# Nanobody variants against Striga cysteine proteinase inhibitor 4

The target was cysteine proteinase inhibitor 4 from Striga.

Target sequence: MTLSSGYFLSMLFSILLTTLVLTEGYNRDMKNLTNPNDPNVLTVAKFAVTKYNMIARQKLNFLTVIKAHKEVLSGMLTVYQLIMTAKNNDSFNPETYYACVRSKARLKNPTLESFF

Starting nanobody, numbered sequentially along the chain: DVQLQESGGGSVQAGGSLTLSCTASGLTYRIEAMGWYRQAPGKERELIATIRSSGGTLYKDSVQGRFIITRDNTGDNTKSTVTLQMNRLKPEDTAVYYCNTDRKETFERTWGQGTRVTVSS

Predicted starting complex, target first:
């Protein structure tokens, strides 16, 4: 069996398109990921736990950030999304939490948008 | 893809009650939490209440005791529904109310189109 030049090029084009689509999705996700140990990420994480404790009348103790995502929106707004661990004093083990925090530049006026 | 649809908005006099509903469809994963937000004209969108699949809730201080978020945990493979019971409504509760879910595995945020609530004096 012999593949013609047209079939070979068509197969290569399809592979390249698939790779390009997957790479673009991957690059978008990687472009928005940020270092979990960045001081700004840690500040946002502590704010999220503190605000959650105030709103929900809980006493979680922040431990660490596992994963962080940062997106800068128009008008100098920034959205942070975090996967983090925290521990209730009554709990034997730390648990994993998600938080979404929106702020202005330099972490001004942060707002807790989600916590779970 | 997950889609959210709000319903139950309308006009009511101060002191009245409304019940908002949010149905998630197109589920390919278990939704861990859903929340209600509101936005009045010229103001930023603000968190009102969230509820986890485990039943844990979070409320903004100004609505604590007046608003009750509940979730249908019989959530089958087709739908997940969250309800916001709003009691003793005040004119400052006037806003478009939005339902939201965030997926922690992908950081994808999904919003409904909103339902309008008007509270007159």
């Amino acid at each position: 069996m012999t593949l013609s030049s047209g079939y070979f090029l068509s197969m290569l084009f399809s592979i390249l398109l698939t790779t390009l689509v997957l790479t673009e999705g991957y690059n978008r996700d990687m472009k928005n990921l940020t270092n979990p140990n960045d001081p700004n990420v840690l500040t946002v994480a502590k704010f999220a736990v503190t605000k959650y404790n105030m709103i929900a009348r809980q006493k979680l103790n922040f431990l660490t950030v596992i994963k962080a995502h940062k997106e800068v929106l128009s008008g100098m707004l920034t959205v942070y999304q975090l996967i983090m661990t925290a521990k209730n004093n009554d709990s034997f083990n730390p648990e994993t939490y998600y938080a979404c925090v929106r702020s202005k530049a330099r972490l001004k006026n942060p707002t807790l948008e989600s916590f779970f | 893809d997950v889609q959210l649809q709000e319903s139950g908005g309308g006009s009511v006099q101060a002191g009245g009650s409304l019940t908002l509903s949010c149905t998630a469809s197109g589920l390919t994963y278990r939704i861990e939490a859903m929340g209600w937000y509101r936005q009045a004209p010229g103001k930023e969108r603000e968190l009102i209440a969230t509820i986890r699949s485990s039943g844990g809730t979070l409320y903004k201080d100004s609505v604590q005791g007046r608003f009750i978020i509940t979730r249908d945990n019989t959530g089958d493979n087709t739908k997940s529904t969250v309800t916001l019971q709003m009691n003793r409504l005040k004119p400052e509760d006037t806003a478009v109310y939005y339902c939201n879910t965030d997926r922690k595995e992908t950081f994808e945020r999904t919003w409904g189109q909103g339902t309008r609530v008007t509270v007159s004096s």

All complexes here were modelled, and the binding outcomes drawn from them are predictions, not measurements.

## D102Q/R103N

With D102Q/R103N in CDR3, computed binding went down sharply, and the variant could not be placed reliably. The binder's D102 had hydrogen-bonded to target Y98 and S114 and rested against Y98 and F116, whereas R103 had no lasting contact. Putting a longer, neutral side chain at 102 was the likelier problem.

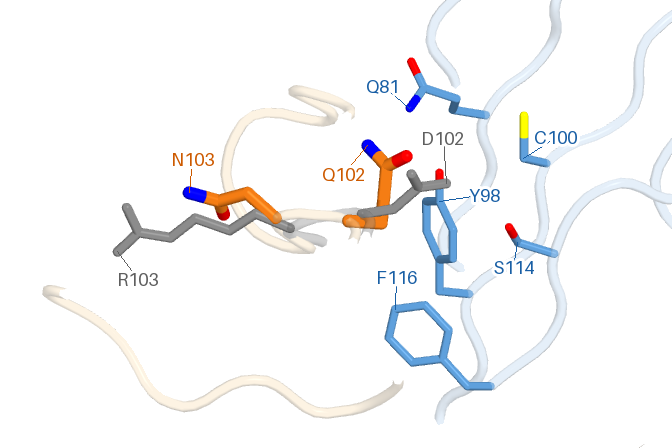
D102Q/R103N laid onto the baseline pose near target Y98, S114 and F116, with old side chains gray, new ones orange and target residues blue. These views use one predicted model apiece and draw its polar contacts as dashes; the discussion ignores those that don't recur across predictions.

## R52V/K104L

R52V/K104L was predicted to be harmful. In CDR2, V52 still met target F116, as arginine had. In CDR3, L104 kept lysine's contact with target Y98 but traded I83 for F116. The binder's framework Y37 also lost its hydrogen bonds to target S114 and the E113 backbone. Neither change could be blamed alone.

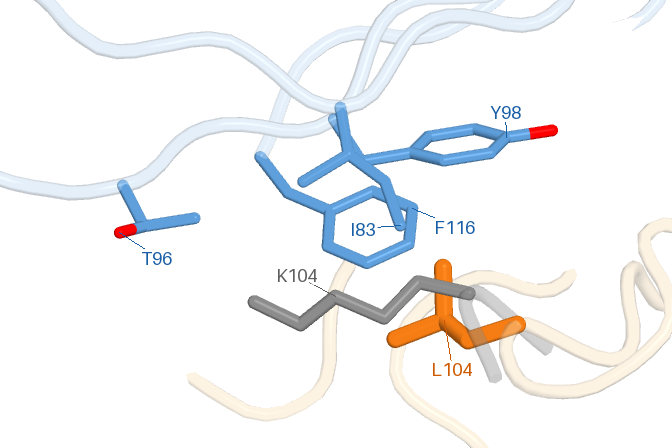
K104L beside target I83, T96, Y98 and F116.

## Y59Q/R109S

Y59Q/R109S was far less likely to bind, by the model, and gave no dependable complex. Y59 in CDR2 had only grazed target I55, but R109 in CDR3 had lain against target C100 and formed a salt bridge with E113. Serine offers neither that reach nor that charge, which may have contributed.

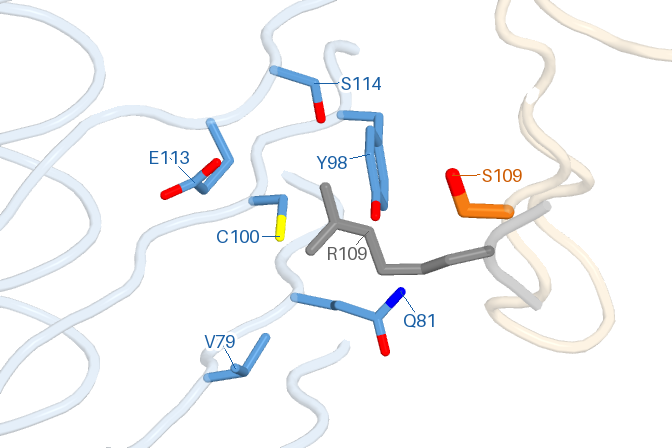
R109S near target C100 and E113.

## L58E/D102L

L58E/D102L was predicted to be very damaging, leaving the binding mode uncertain. The binder's L58, in CDR2, had sat against Y52 and I55 on a target helix. The changes put a charge at that hydrophobic contact and a side chain unable to hydrogen-bond at 102, and either could have been costly.

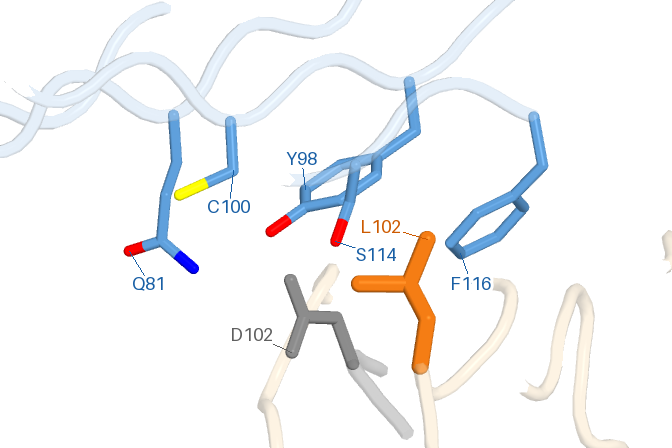
D102L laid onto the baseline pose among target Y98, S114 and F116.

## E32L/D102F

The modelled interface deteriorated severely with E32L/D102F, and no credible pose emerged. E32 in CDR1 had merely brushed target F116. Phenylalanine at 102 might have seemed a match for target Y98 and F116, but it added bulk and could not replace aspartate's hydrogen bonds.

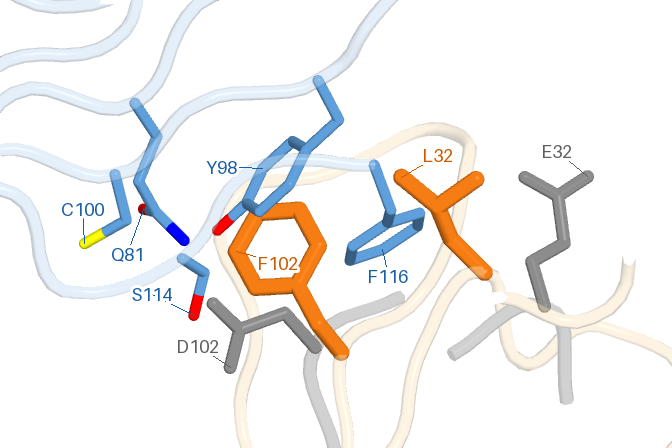
E32L/D102F laid onto the baseline pose near target Y98, S114 and F116.

## N100Q/D102N

Computed binding fell with N100Q/D102N. The binder's N100, in CDR3, had skimmed target S114, while Q100 leaned on F116. N102 stayed against target Y98 and F116 without aspartate's hydrogen bonds. Binder E105 gained a backbone hydrogen bond to target K67, but Y37 came away from target E113 and R109 from C100.

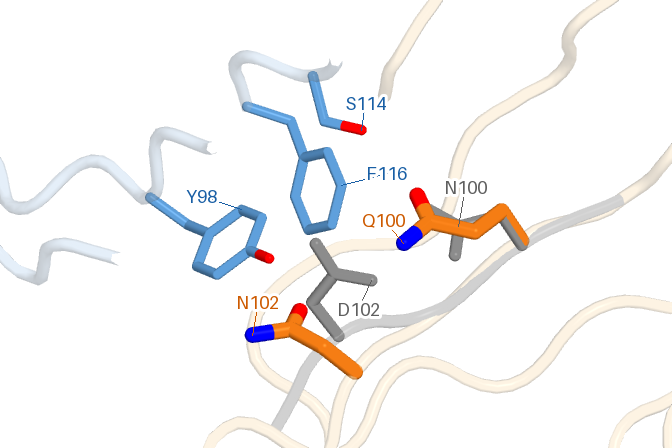
N100Q/D102N near target Y98, S114 and F116, with the old binder laid onto the new pose.

## E32F/A33L

E32F/A33L, in CDR1, made predicted binding much less likely, and the model found no convincing placement. The binder's A33 had lain directly against target F116, with E32 at the fringe of the same ring. Enlarging both may have crowded a spot that suited a methyl group.

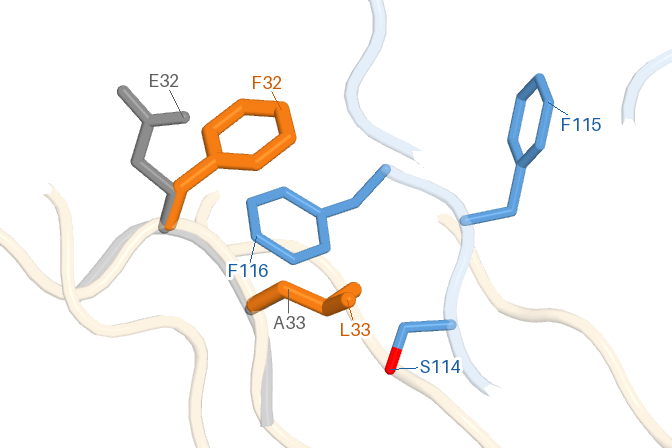
E32F/A33L laid onto the baseline pose beside target S114, F115 and F116.

## Y59F/R109E

Y59F/R109E was predicted to be highly harmful, with no trustworthy pose. The first change only removed a hydroxyl from a peripheral binder residue. The second put an acid where arginine had paired with target E113, so repulsion was a plausible cause.

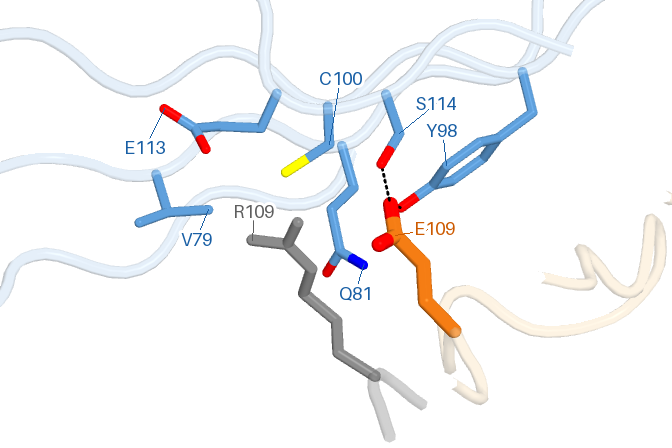
R109E near target C100 and E113.

## L58P/R109A

L58P/R109A was predicted to be tolerated, about level with the baseline, and was not kept. The nanobody shifted: P58 met target Q58 instead of Y52 and I55, and A109, unable to form the salt bridge, just reached target Q81. Binder Y37 exchanged its hold on target E113 and S114 for F116 and a hydrogen bond to the F115 backbone, while framework L47 found target Y52. This new seating may have offset the losses.

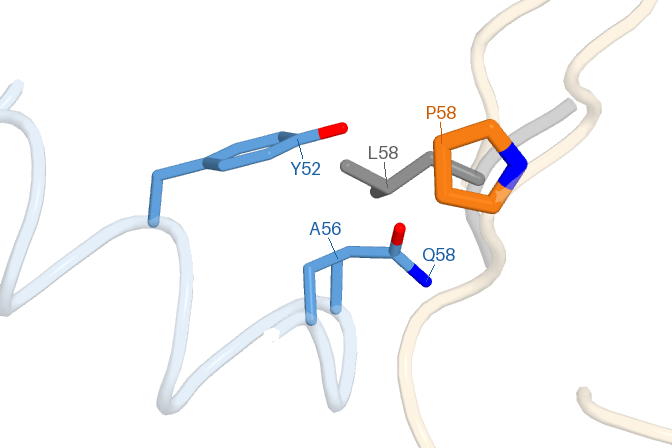
L58P near target Y52, A56 and Q58, with the old binder laid onto the new pose.

## D102N

On its own, D102N lowered computed binding. Asparagine kept the hydrogen bond to target Y98 and the contacts with Y98 and F116, but not the bond to S114. Binder K104 gained a hydrogen bond to the target T96 backbone, and R109 left target C100. Since the two side chains are nearly the same shape, the carboxylate itself seemed to matter.

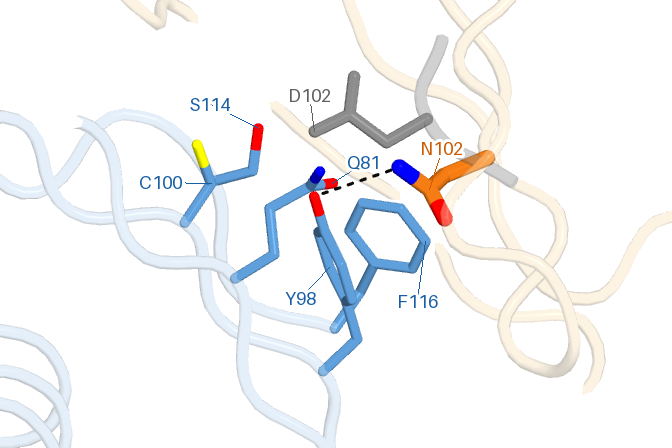
D102N among target Y98, S114 and F116.

## Y59N/R109A

Computed binding dropped steeply for Y59N/R109A, which had no well-defined pose. It gave up the salt bridge to target E113 and a light touch on I55. R109A had been tolerated alongside L58P, so its cost apparently depended on the accompanying change.

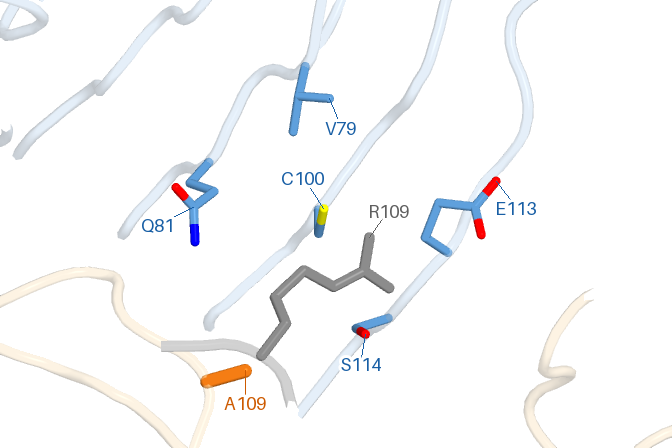
R109A near target Q81, C100 and E113.

## R109N

The single change R109N was predicted to be damaging. Asparagine made only glancing contact with target Q81, C100 and E113. Binder Y37 and L47 rearranged as in L58P/R109A, but the variant still fell short, suggesting that arginine's length and charge were useful here.

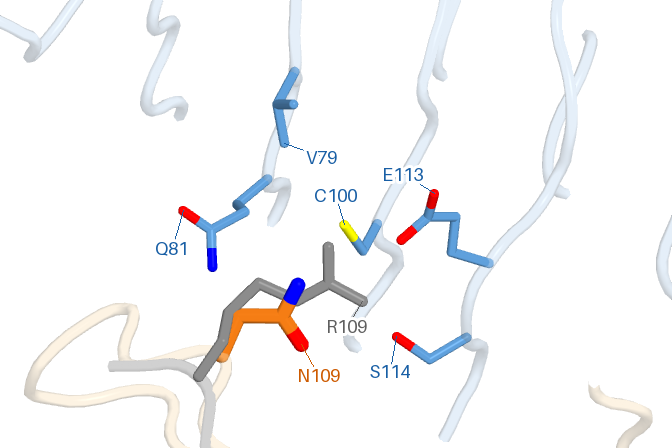
R109N beside target Q81, C100 and E113.

## R52N/R109V

By the model, R52N/R109V was much less likely to bind and had no reliable placement. Two binder arginines became short and neutral, one from beside target F116 and one from the E113 salt bridge. Their separate costs could not be told apart.

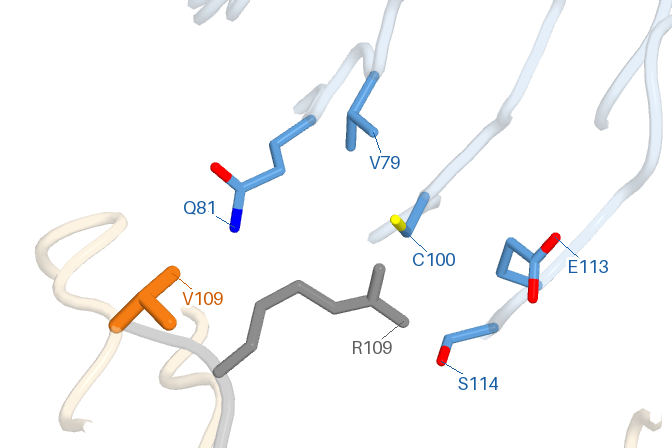
R109V near target V79, C100 and E113.

## Y59W/F107W

The modelled interface improved with Y59W/F107W, which became the baseline. In CDR3, W107 kept phenylalanine's contacts with target K67, H69, Q81 and I83 and its backbone hydrogen bond to Q81, though not the Y98 contact. W59 stayed peripheral, grazing target Y52 and A56.

Elsewhere, binder L47 reached target Y52, T50 reached F116, and R52 hydrogen-bonded to the T96 backbone, while Y37 lost E113 and its bond to S114. The broader ring at 107 may have suited the target's sheet, but neither tryptophan was tested alone.

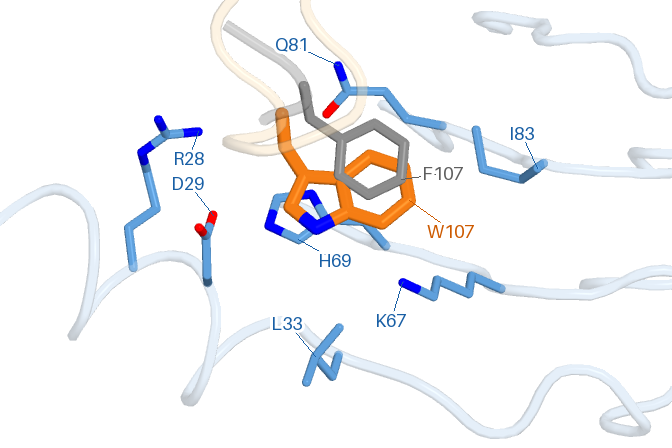
F107W against target K67, H69, Q81 and I83.

## R52W/E105I

R52W/E105I sent computed binding far below the new baseline. The pose moved, and W52 lay against target Y52, S114 and F115 instead of hydrogen-bonding to the T96 backbone. Binder Y37 regained target E113 and E32 met F116, but L47 and T50 lost their new contacts. Position 105 had no stable contact before or after, which pointed tentatively to the bulky ring at 52.

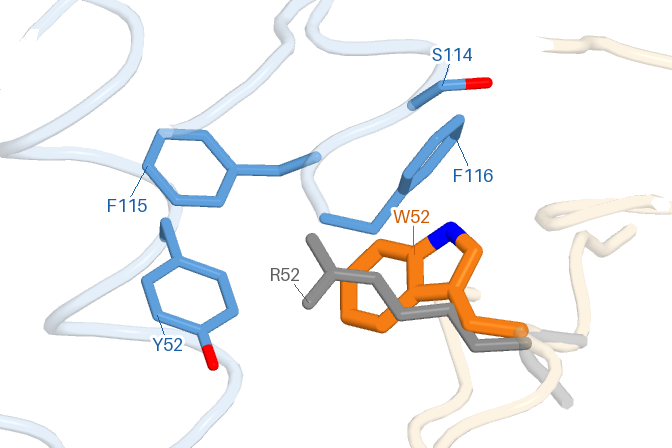
R52W near target Y52, S114, F115 and F116, with the old binder laid onto the new pose.

## A33S/R109Q

A33S/R109Q was predicted to be strongly damaging, and its pose was unresolved. Serine added a polar group against target F116. Glutamine removed a charge that had sat close to target R102, but also the salt bridge to E113, and any relief from repulsion was evidently outweighed.

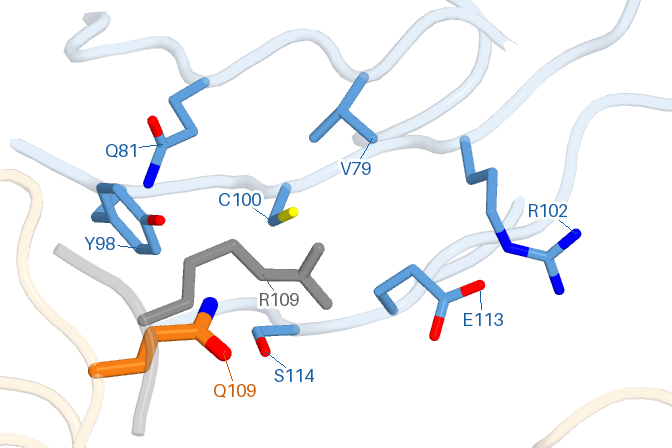
R109Q near target Q81, C100, R102 and E113.

## W59K/K104W

W59K/K104W was predicted to be advantageous and became the baseline. W104 retained lysine's contacts with target I83 and Y98 and added T96, Y97 and F116. K59 only brushed target A56, and binder L47 lost target Y52. A flat ring spreading over this partly aromatic surface was the likeliest source of the gain, given that the smaller leucine had been in a weaker variant, though both came paired with other changes.

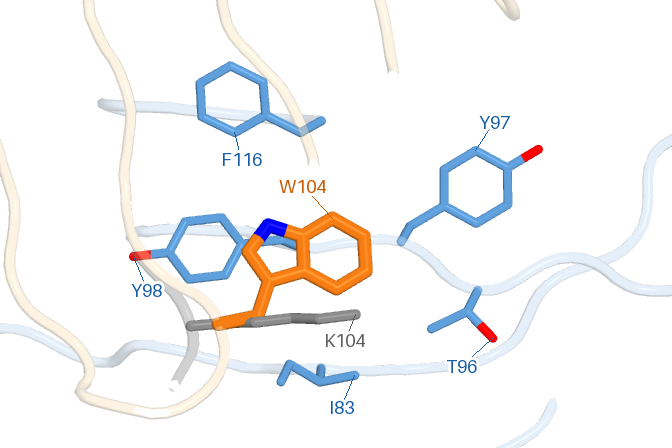
K104W against target I83, T96, Y97, Y98 and F116.

## N100L/T101Y

With N100L/T101Y in CDR3, the modelled interface deteriorated badly. The binder's N100 had by now been hydrogen-bonding to target S114; leucine could not, and lay against F116. Y101 lost threonine's faint contact with F116. Binder R52 also lost a hydrogen bond to the F116 backbone, and W104 left target Y97 and F116, so the disturbance seemed to spread.

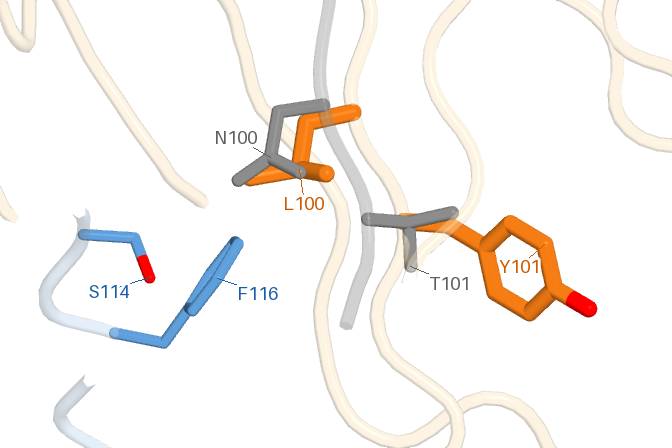
N100L/T101Y near target S114 and F116.

## R103N

R103N alone was predicted to be helpful and was kept. Neither side chain held any contact with the target. Binder L47 regained target Y52, N100 met F116 and R109 met V79, while D102 lost its bond to S114 and W104 left T96 and F116. These exchanges did not clearly explain the gain, which may have come through the loop's shape. The result did reinforce the suspicion that D102Q had been the trouble in the first variant.

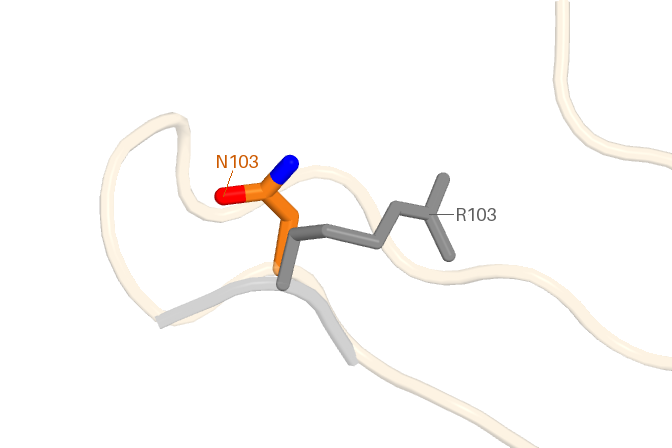
R103N, with no target residue close enough to be drawn.

## The resulting design and the target's preferences

The best design carried Y59K/R103N/K104W/F107W. It was far more likely to bind than the start, by the model, and its predicted interface was confident.

Final sequence: DVQLQESGGGSVQAGGSLTLSCTASGLTYRIEAMGWYRQAPGKERELIATIRSSGGTLKKDSVQGRFIITRDNTGDNTKSTVTLQMNRLKPEDTAVYYCNTDNWETWERTWGQGTRVTVSS

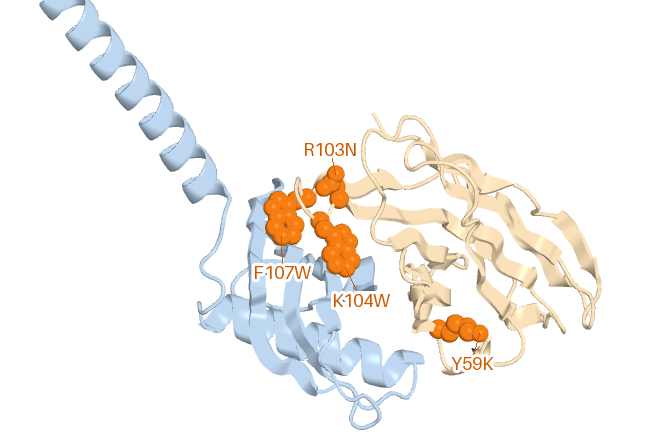
The whole final complex, with the target pale blue, the binder pale orange and side chains that differ from the start as orange spheres.

The predictions favored large aromatics in CDR3 against the target's sheet: W104 over I83, Y97 and Y98, and W107 across K67, A68, H69, Q81, I83 and Y98. They also favored aspartate at binder 102, hydrogen-bonded to target Y98, and arginine at 109, paired with target E113. Single changes supported those last two choices, as well as asparagine over arginine at 103.

On less direct evidence, the model preferred a small A33 against target F116, a polar N100 bonded to S114, and a long, basic R52, which ended up pairing with target E95 and bonding to the T96 and F116 backbones. Binder Y37 bonded to the target F115 backbone. At the target helix, hydrophobic L47 and L58 covered Y52, K60 lay against I55, and D61 paired with R57 just beyond. Binder 59 remained peripheral and accepted quite different side chains.

The predictions argued against replacing the binder's D102, shortening R109 or reversing its charge, and, more tentatively, adding bulk at 33, 52, 100 or 101 or placing an acid at 58.